Designing a minibinder against a yippee-like protein

The surface covered by this binder lay on a yippee-like protein from flowering plants (Mesangiospermae). It took in short stretches of strand, the loops beside them and the segment near the N-terminus, offering a mix of hydrophobic side chains and exposed backbone.

The target sequence: MGRLFVVNLEGKIYSCKHCRTHLALCEDIVSKSFHCRHGKAYLFNKVVNVSVGEKEERVMTTGMHTVADIFCVGCGSIVGWTYETAHEKSQKYKEGKSVLERYKVSGPDGSNYWVSHGAHIGGSDADDA

The starting design, a minibinder of 63 residues in three helices: GEEEEIEELKREILEMARKLGYDVKEAYRTIENVIRNYEKFGYPKSTLINHLKIMLKILKQQQ

Predicted structure:
């Protein structure tokens, strides 16, 4: 029996590190030039099997955004955030897209990302590109 | 209120899981783990309710 409560993806998949729920396809990566407070993060055009939390405004590395945390449906862990509104015109390409924090997910080959020791990443849970 | 809505959603999710042939004990453990994580991290009950609604929606799409 497959994982409960989830859409199954096929291909090169990023999965929740805790419960292995499929979250996104590698081919949907828009940018790997993002960060969360604990290291690397990737912007995806589409993520699945997440629930969306409360909207809040954050002053991120590239400016003010309205975002919401996203939670793995399988276990409730925060796995990143989704963009509702980008206040700067140059950043509007992020709207409707979601970031997965690399240390929260396993890559398609089973690769893991570990928090960089001593790393200091920008405020308000980071951002970039 | 919110506590009553959460309990109703849990009941609906478990009934749908049973109807679809899933292991009800595993479904129950998954729901409890989600609730525990939300409580541990201090997330509001409205966010938990939305999460449970998504779980139910995913199950209903499998009918």
């Amino acid at each position: 029996m497959g994982r409960l409560f989830v859409v199954n993806l096929e291909g090169k998949i990023y999965s929740c590190k805790h419960c292995r729920t499929h979250l996104a396809l590698c081919e949907d990566i828009v940018s790997k030039s993002f960060h969360c407070r604990h290291g690397k993060a990737y912007l995806f055009n589409k993520v699945v099997n997440v629930s969306v939390g409360e909207k809040e405004e954050r002053v991120m590395t590239t400016g003010m955004h309205t975002v919401a945390d996203i939670f793995c449906v399988g276990c409730g862990s925060i796995v990143g955030w989704t963009y509702e509104t980008a206040h700067e015109k140059s950043q509007k390409y992020k709207e409707g897209k979601s970031v997965l924090e690399r240390y929260k997910v396993s890559g398609p080959d089973g690769s893991n990302y570990w928090v960089s020791h001593g790393a200091h990443i920008g405020g308000s849970d980071a951002d970039d590109a | 209120g919110e506590e009553e809505e959460i309990e109703e959603l849990k009941r609906e999710i478990l009934e749908m899981a049973r109807k679809l042939g899933y292991d009800v004990k595993e479904a129950y453990r998954t729901i409890e783990n989600v609730i525990r994580n939300y409580e541990k991290f201090g997330y509001p009950k409205s966010t938990l309710i939305n999460h449970l609604k998504i779980m139910l929606k995913i199950l209903k799409q499998q009918q």

Nothing was measured at the bench; all structures and effects on binding were computed predictions. Each candidate was made from the best design so far, the current lead, and compared with it.

Predicted affinity after I54V stood above that of the starting design. In the binder's third helix, Ile54 had rested against target Ser51. The smaller valine kept that contact and also met target Val73, while binder Leu59 reached target Leu4, perhaps because the helix could settle closer. I54V was carried forward.

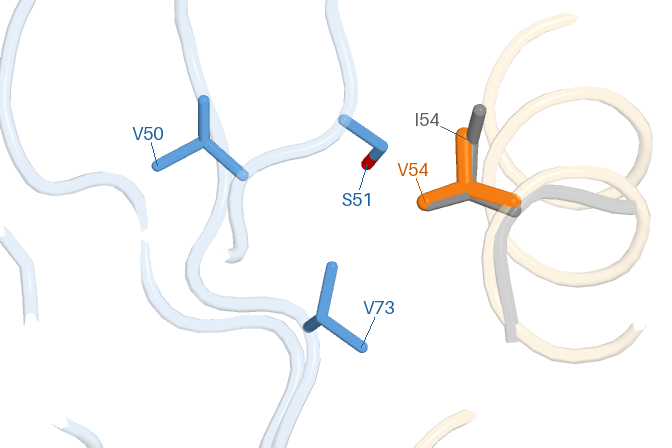
I54V, with the old side chain in gray, the new one in orange, and target Val50, Ser51 and Val73 in blue. The close-ups each come from a single predicted structure, whose polar contacts are dashed; the text follows the consensus of the predictions, so the two can differ.

For L59F, predicted binding moved in neither direction. Leucine and phenylalanine at this third-helix position both lay against target Leu4 and Phe5. Binder Ala27 gained contact with Phe5, and binder Gln62 a hydrogen bond to the backbone of target Val6, but these brought no clear benefit. Leu59 stayed.

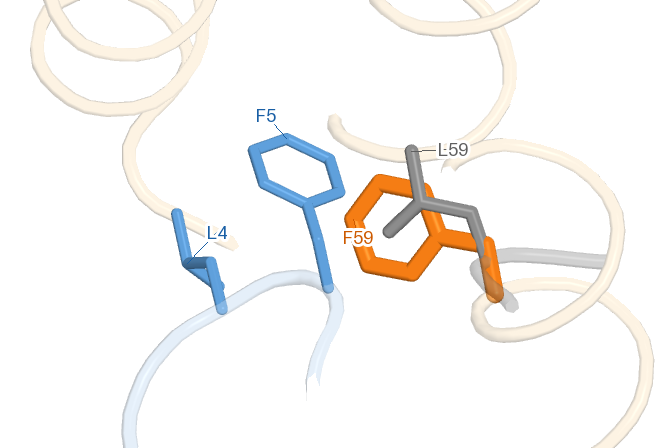
L59F beside target Leu4 and Phe5.

When A17W was modelled, it appeared to impair binding severely. Ala17, in the binder's first helix, had made no steady target contact, whereas tryptophan reached target Leu4 and Phe5. Those contacts did not explain the loss, though the large ring may have crowded the binder's helices. The substitution was dropped.

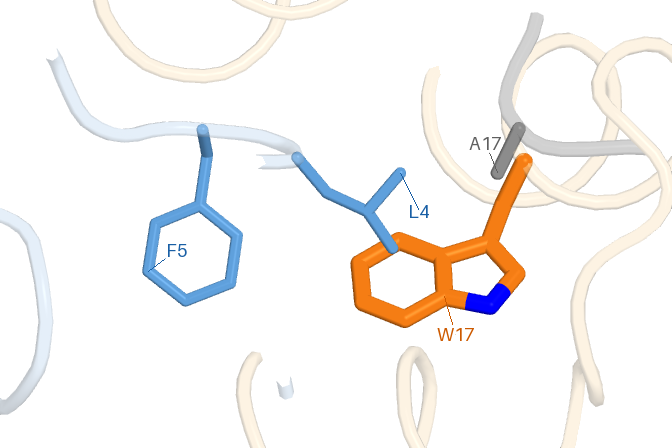
A17W with target Leu4 and Phe5.

T30N left computed affinity below that of the current lead. Both residues, in the binder's second helix, touched target Phe5. Threonine's methyl group may have suited that aromatic ring better than a polar amide did, and Thr30 was retained.

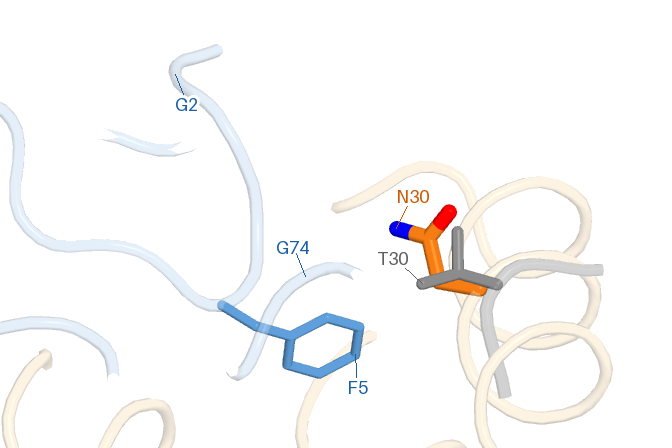
T30N near target Gly2, Phe5 and Gly74.

With N37Y, predicted binding went sharply downward. Asn37, also in the second helix, had hydrogen-bonded to the backbone of target Cys75. The candidate could not be placed reliably on the target and was discarded. Plausibly, a bulky ring could not stand in for the short amide.

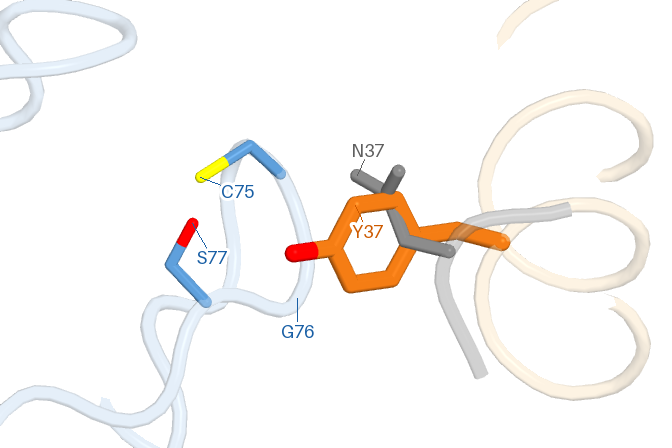
N37Y alongside target Cys75, Gly76 and Ser77.

Modelled together, T47R/M55L/I58W appeared to weaken binding greatly. Along the third helix, Thr47 had contacted target Phe71, Met55 target Phe5, and Ile58 target Phe5 and Val6. No trustworthy arrangement of the new complex emerged, and the loss could not be assigned to any one substitution. None was kept.

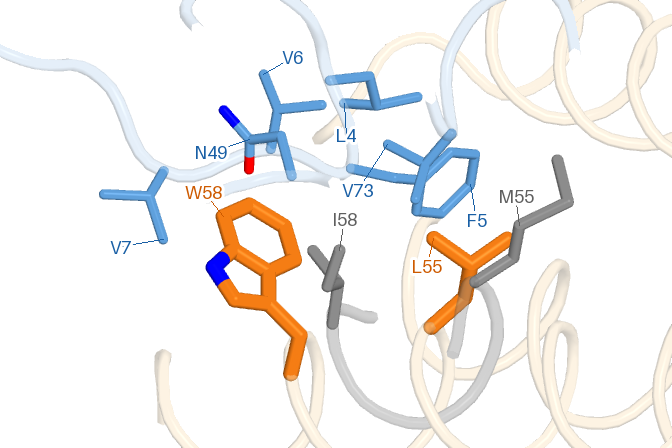
I58W and M55L among target Leu4, Phe5, Val6 and Val73.

Expected affinity after Y22H rose above that of the current lead. This binder loop position leaned on target Leu4 before and after, so the contacts left the gain unexplained. The smaller ring may simply have fitted more comfortably. Y22H joined I54V in the lead.

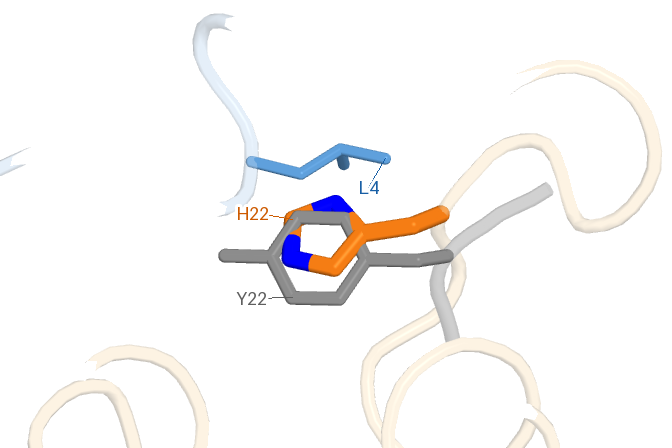
Y22H next to target Leu4.

V34A sent predicted binding steeply down. From the second helix, Val34 had nestled against target Cys75, which alanine only grazed. Removing valine's methyl groups probably left a gap in the interface, and the lead kept Val34.

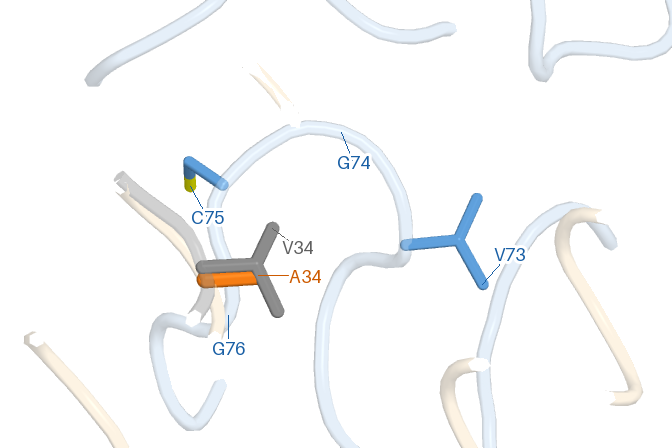
V34A facing target Val73, Gly74, Cys75 and Gly76.

In the model, T47N appeared to impair binding. Asparagine preserved the contact with target Phe71 and added a hydrogen bond to the backbone of target Glu54, but binder His51 lost its hydrogen bond to target Ser51. The new bond may not have repaid that loss. Thr47 remained.

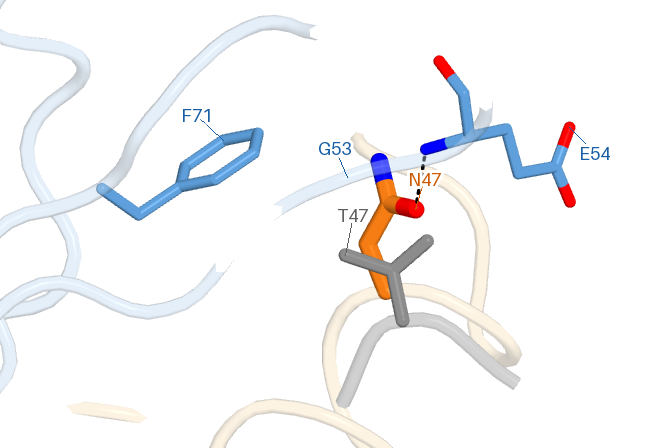
T47N with target Gly53, Glu54 and Phe71.

Computed affinity after Y38F exceeded that of the current lead. Tyr38, in the second helix, had hydrogen-bonded to target Ser51 in the starting design, but by now its only steady partner was target Phe71. Phenylalanine held that contact and added target Gly76, while binder Ile58 regained target Val73. Shedding a hydroxyl that lacked a partner may have helped, and Y38F was adopted.

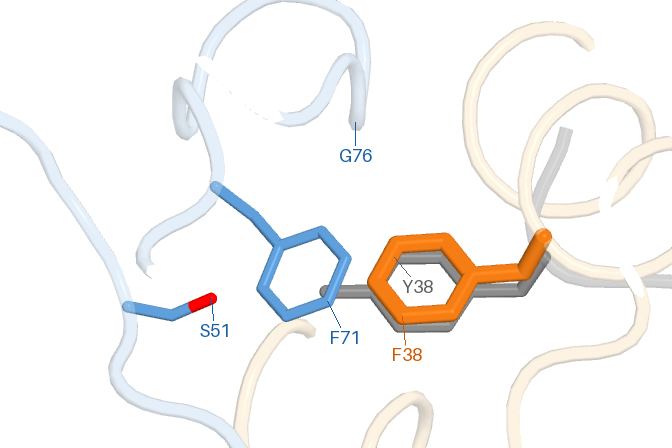
Y38F among target Ser51, Phe71 and Gly76.

For T30W/T47K/Q62D, the predicted direction was strongly downward. Binder Thr30 and Thr47 had sat against target Phe5 and Phe71 respectively, while Gln62, at the end of the third helix, had only skimmed target Arg3 and Leu4. The candidate's placement was too uncertain to read, and the effects of bulk and charge could not be separated. It was set aside.

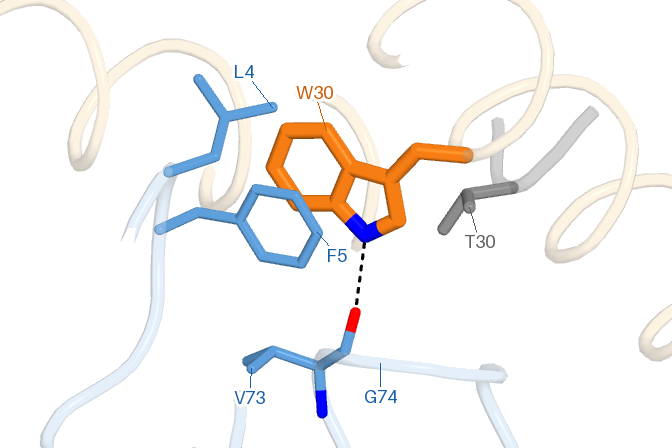
T30W near target Leu4, Phe5, Val73 and Gly74.

F38H, as modelled, appeared to damage binding badly. Binder Phe38 had covered target Phe71 and Gly76; histidine lost the former and scarcely reached the latter. Together with the tyrosine result, this suggested that the site preferred a nonpolar side chain. Histidine was not taken up.

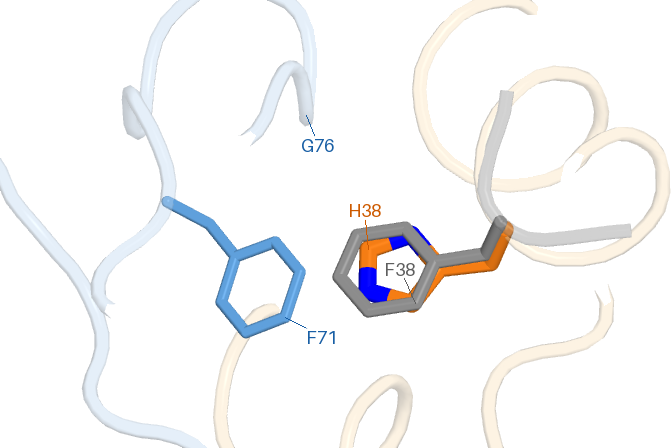
F38H beside target Phe71 and Gly76.

Predicted affinity after N37K/V54H/M55Y fell far below that of the current lead. The substitutions replaced the amide bonded to the backbone of target Cys75, the valine against target Ser51 and the methionine against target Phe5. Each newcomer was larger, but with simultaneous changes and no dependable bound structure, the cause stayed open. The lead was unchanged.

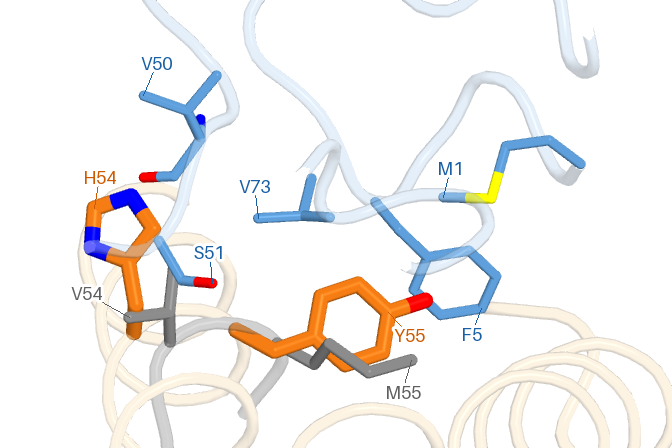
V54H and M55Y with target Met1, Phe5, Val50, Ser51 and Val73.

I58F produced no clear shift in computed binding. Like isoleucine, phenylalanine reached from the third helix to target Phe5 and Val73, but it exchanged target Val6 for Asn49. The position seemed to have room for a ring without rewarding it, so Ile58 stayed.

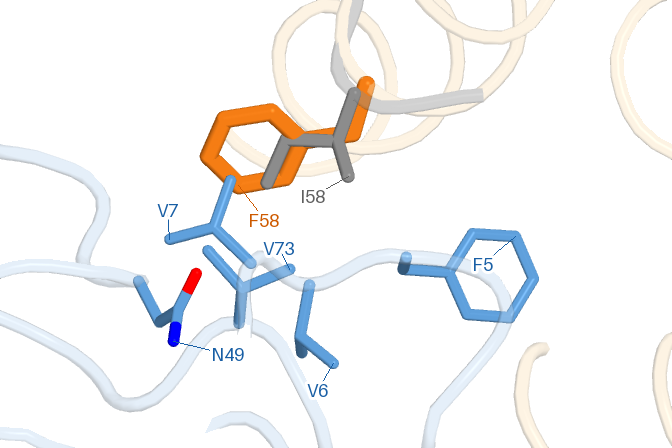
I58F among target Phe5, Val6, Asn49 and Val73.

When N33Y/F38M/S46R was modelled, it appeared to enhance binding. In the second helix, Asn33 had only brushed target Cys75, whereas tyrosine lay against target Met1, His18 and Cys75 and hydrogen-bonded to His18. Binder Met38 kept target Phe71 but not Gly76. In the third helix, Arg46 rested against target Glu54, replacing serine's hydrogen bond and bringing an opposite charge nearby.

Elsewhere, binder Glu26 regained target Leu4, and binder Tyr43 lost target Ile78. The broader reach of Tyr33 was an appealing explanation, but this candidate could not separate the contributions. All three substitutions were carried forward.

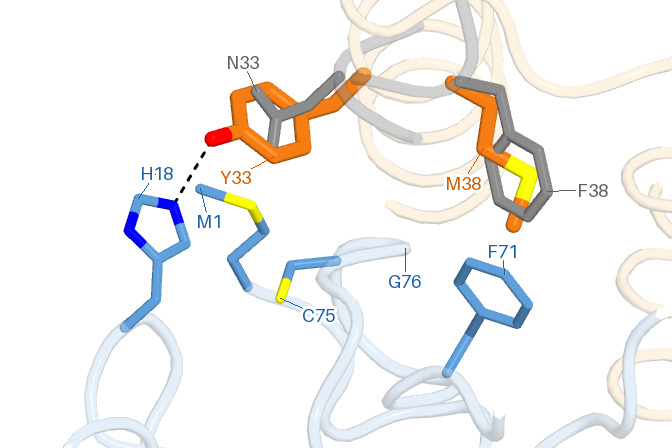
N33Y and F38M with target Met1, His18, Phe71, Cys75 and Gly76.

Expected affinity after H22S stood level with that of the current lead. Serine gave up most of the loop's contact with target Leu4, while binder Ala27 picked up target Phe5. Either these changes offset each other or a ring was not essential here. His22 was retained.

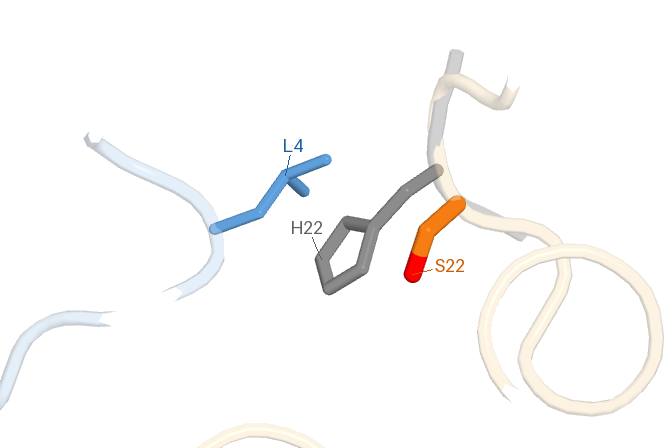
H22S next to target Leu4.

Y33E moved predicted binding downward. Glutamate still hydrogen-bonded to target His18, but lost the close fit that tyrosine had made against target Met1, His18 and Cys75. This implied that the ring's surface mattered beyond the hydrogen bond, although the added charge may also have cost something. Tyr33 stayed.

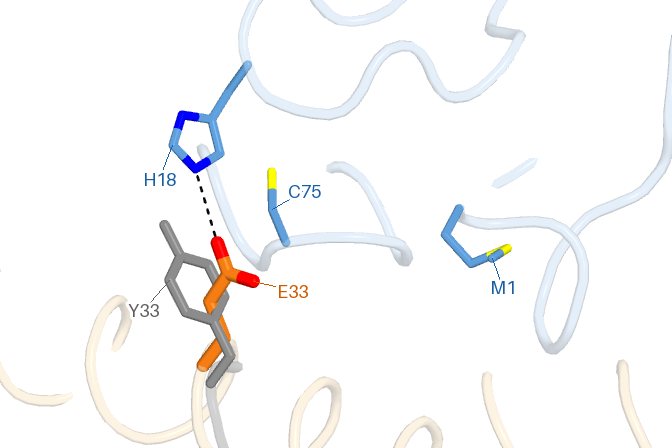
Y33E facing target Met1, His18 and Cys75.

The best design overall carried Y22H/N33Y/Y38M/S46R/I54V relative to the start. It was predicted to bind far better than the starting design, with a confidently modelled interface.

Its sequence: GEEEEIEELKREILEMARKLGHDVKEAYRTIEYVIRNMEKFGYPKRTLINHLKVMLKILKQQQ

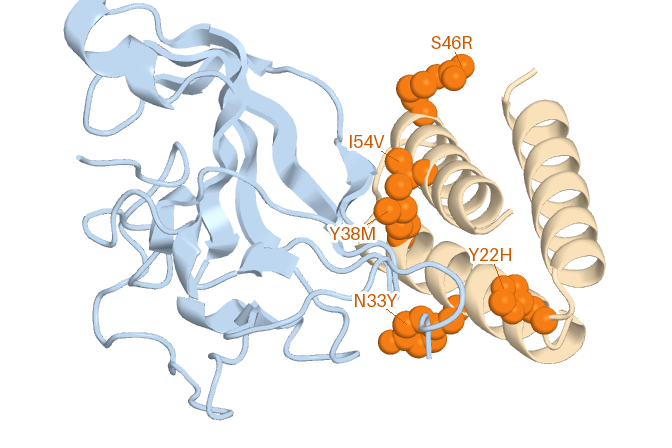
The final complex, with the target in pale blue, the binder in pale orange, and side chains that differ from the start as orange spheres.

Taken together, the predictions favored a binder that covered two hydrophobic areas. Around target Leu4 and Phe5, that job fell to binder Ile13, His22, Glu26, Thr30, Met55, Ile58 and Leu59. From target Phe71 to Gly76, it fell mainly to binder Val34, Met38, Tyr43, Thr47 and His51. Hydrogen bonds from binder Asn37, Asn50, His51 and Gln62 reached the target backbone at Cys75, Val52, Val73 and Leu4 respectively, though of these binder residues only Asn37 was varied alone.

The preferred binder side chains were mostly compact: valine at 34 and 54, threonine at 30 and 47, and asparagine at 37. Position 38 favored a nonpolar residue, either phenylalanine or, in the company of Tyr33 and Arg46, methionine. Position 33 favored a ring that could both cover target His18 and hydrogen-bond to it. Position 22 did well with residues smaller than tyrosine, while 58 and 59 accepted phenylalanine without gain.

The predictions argued against large rings at binder positions 17 and 37, alanine at 34, histidine at 38, glutamate at 33, and asparagine in place of either threonine. Extra contacts alone were a poor guide, since several candidates gained them while predicted binding stayed level or fell.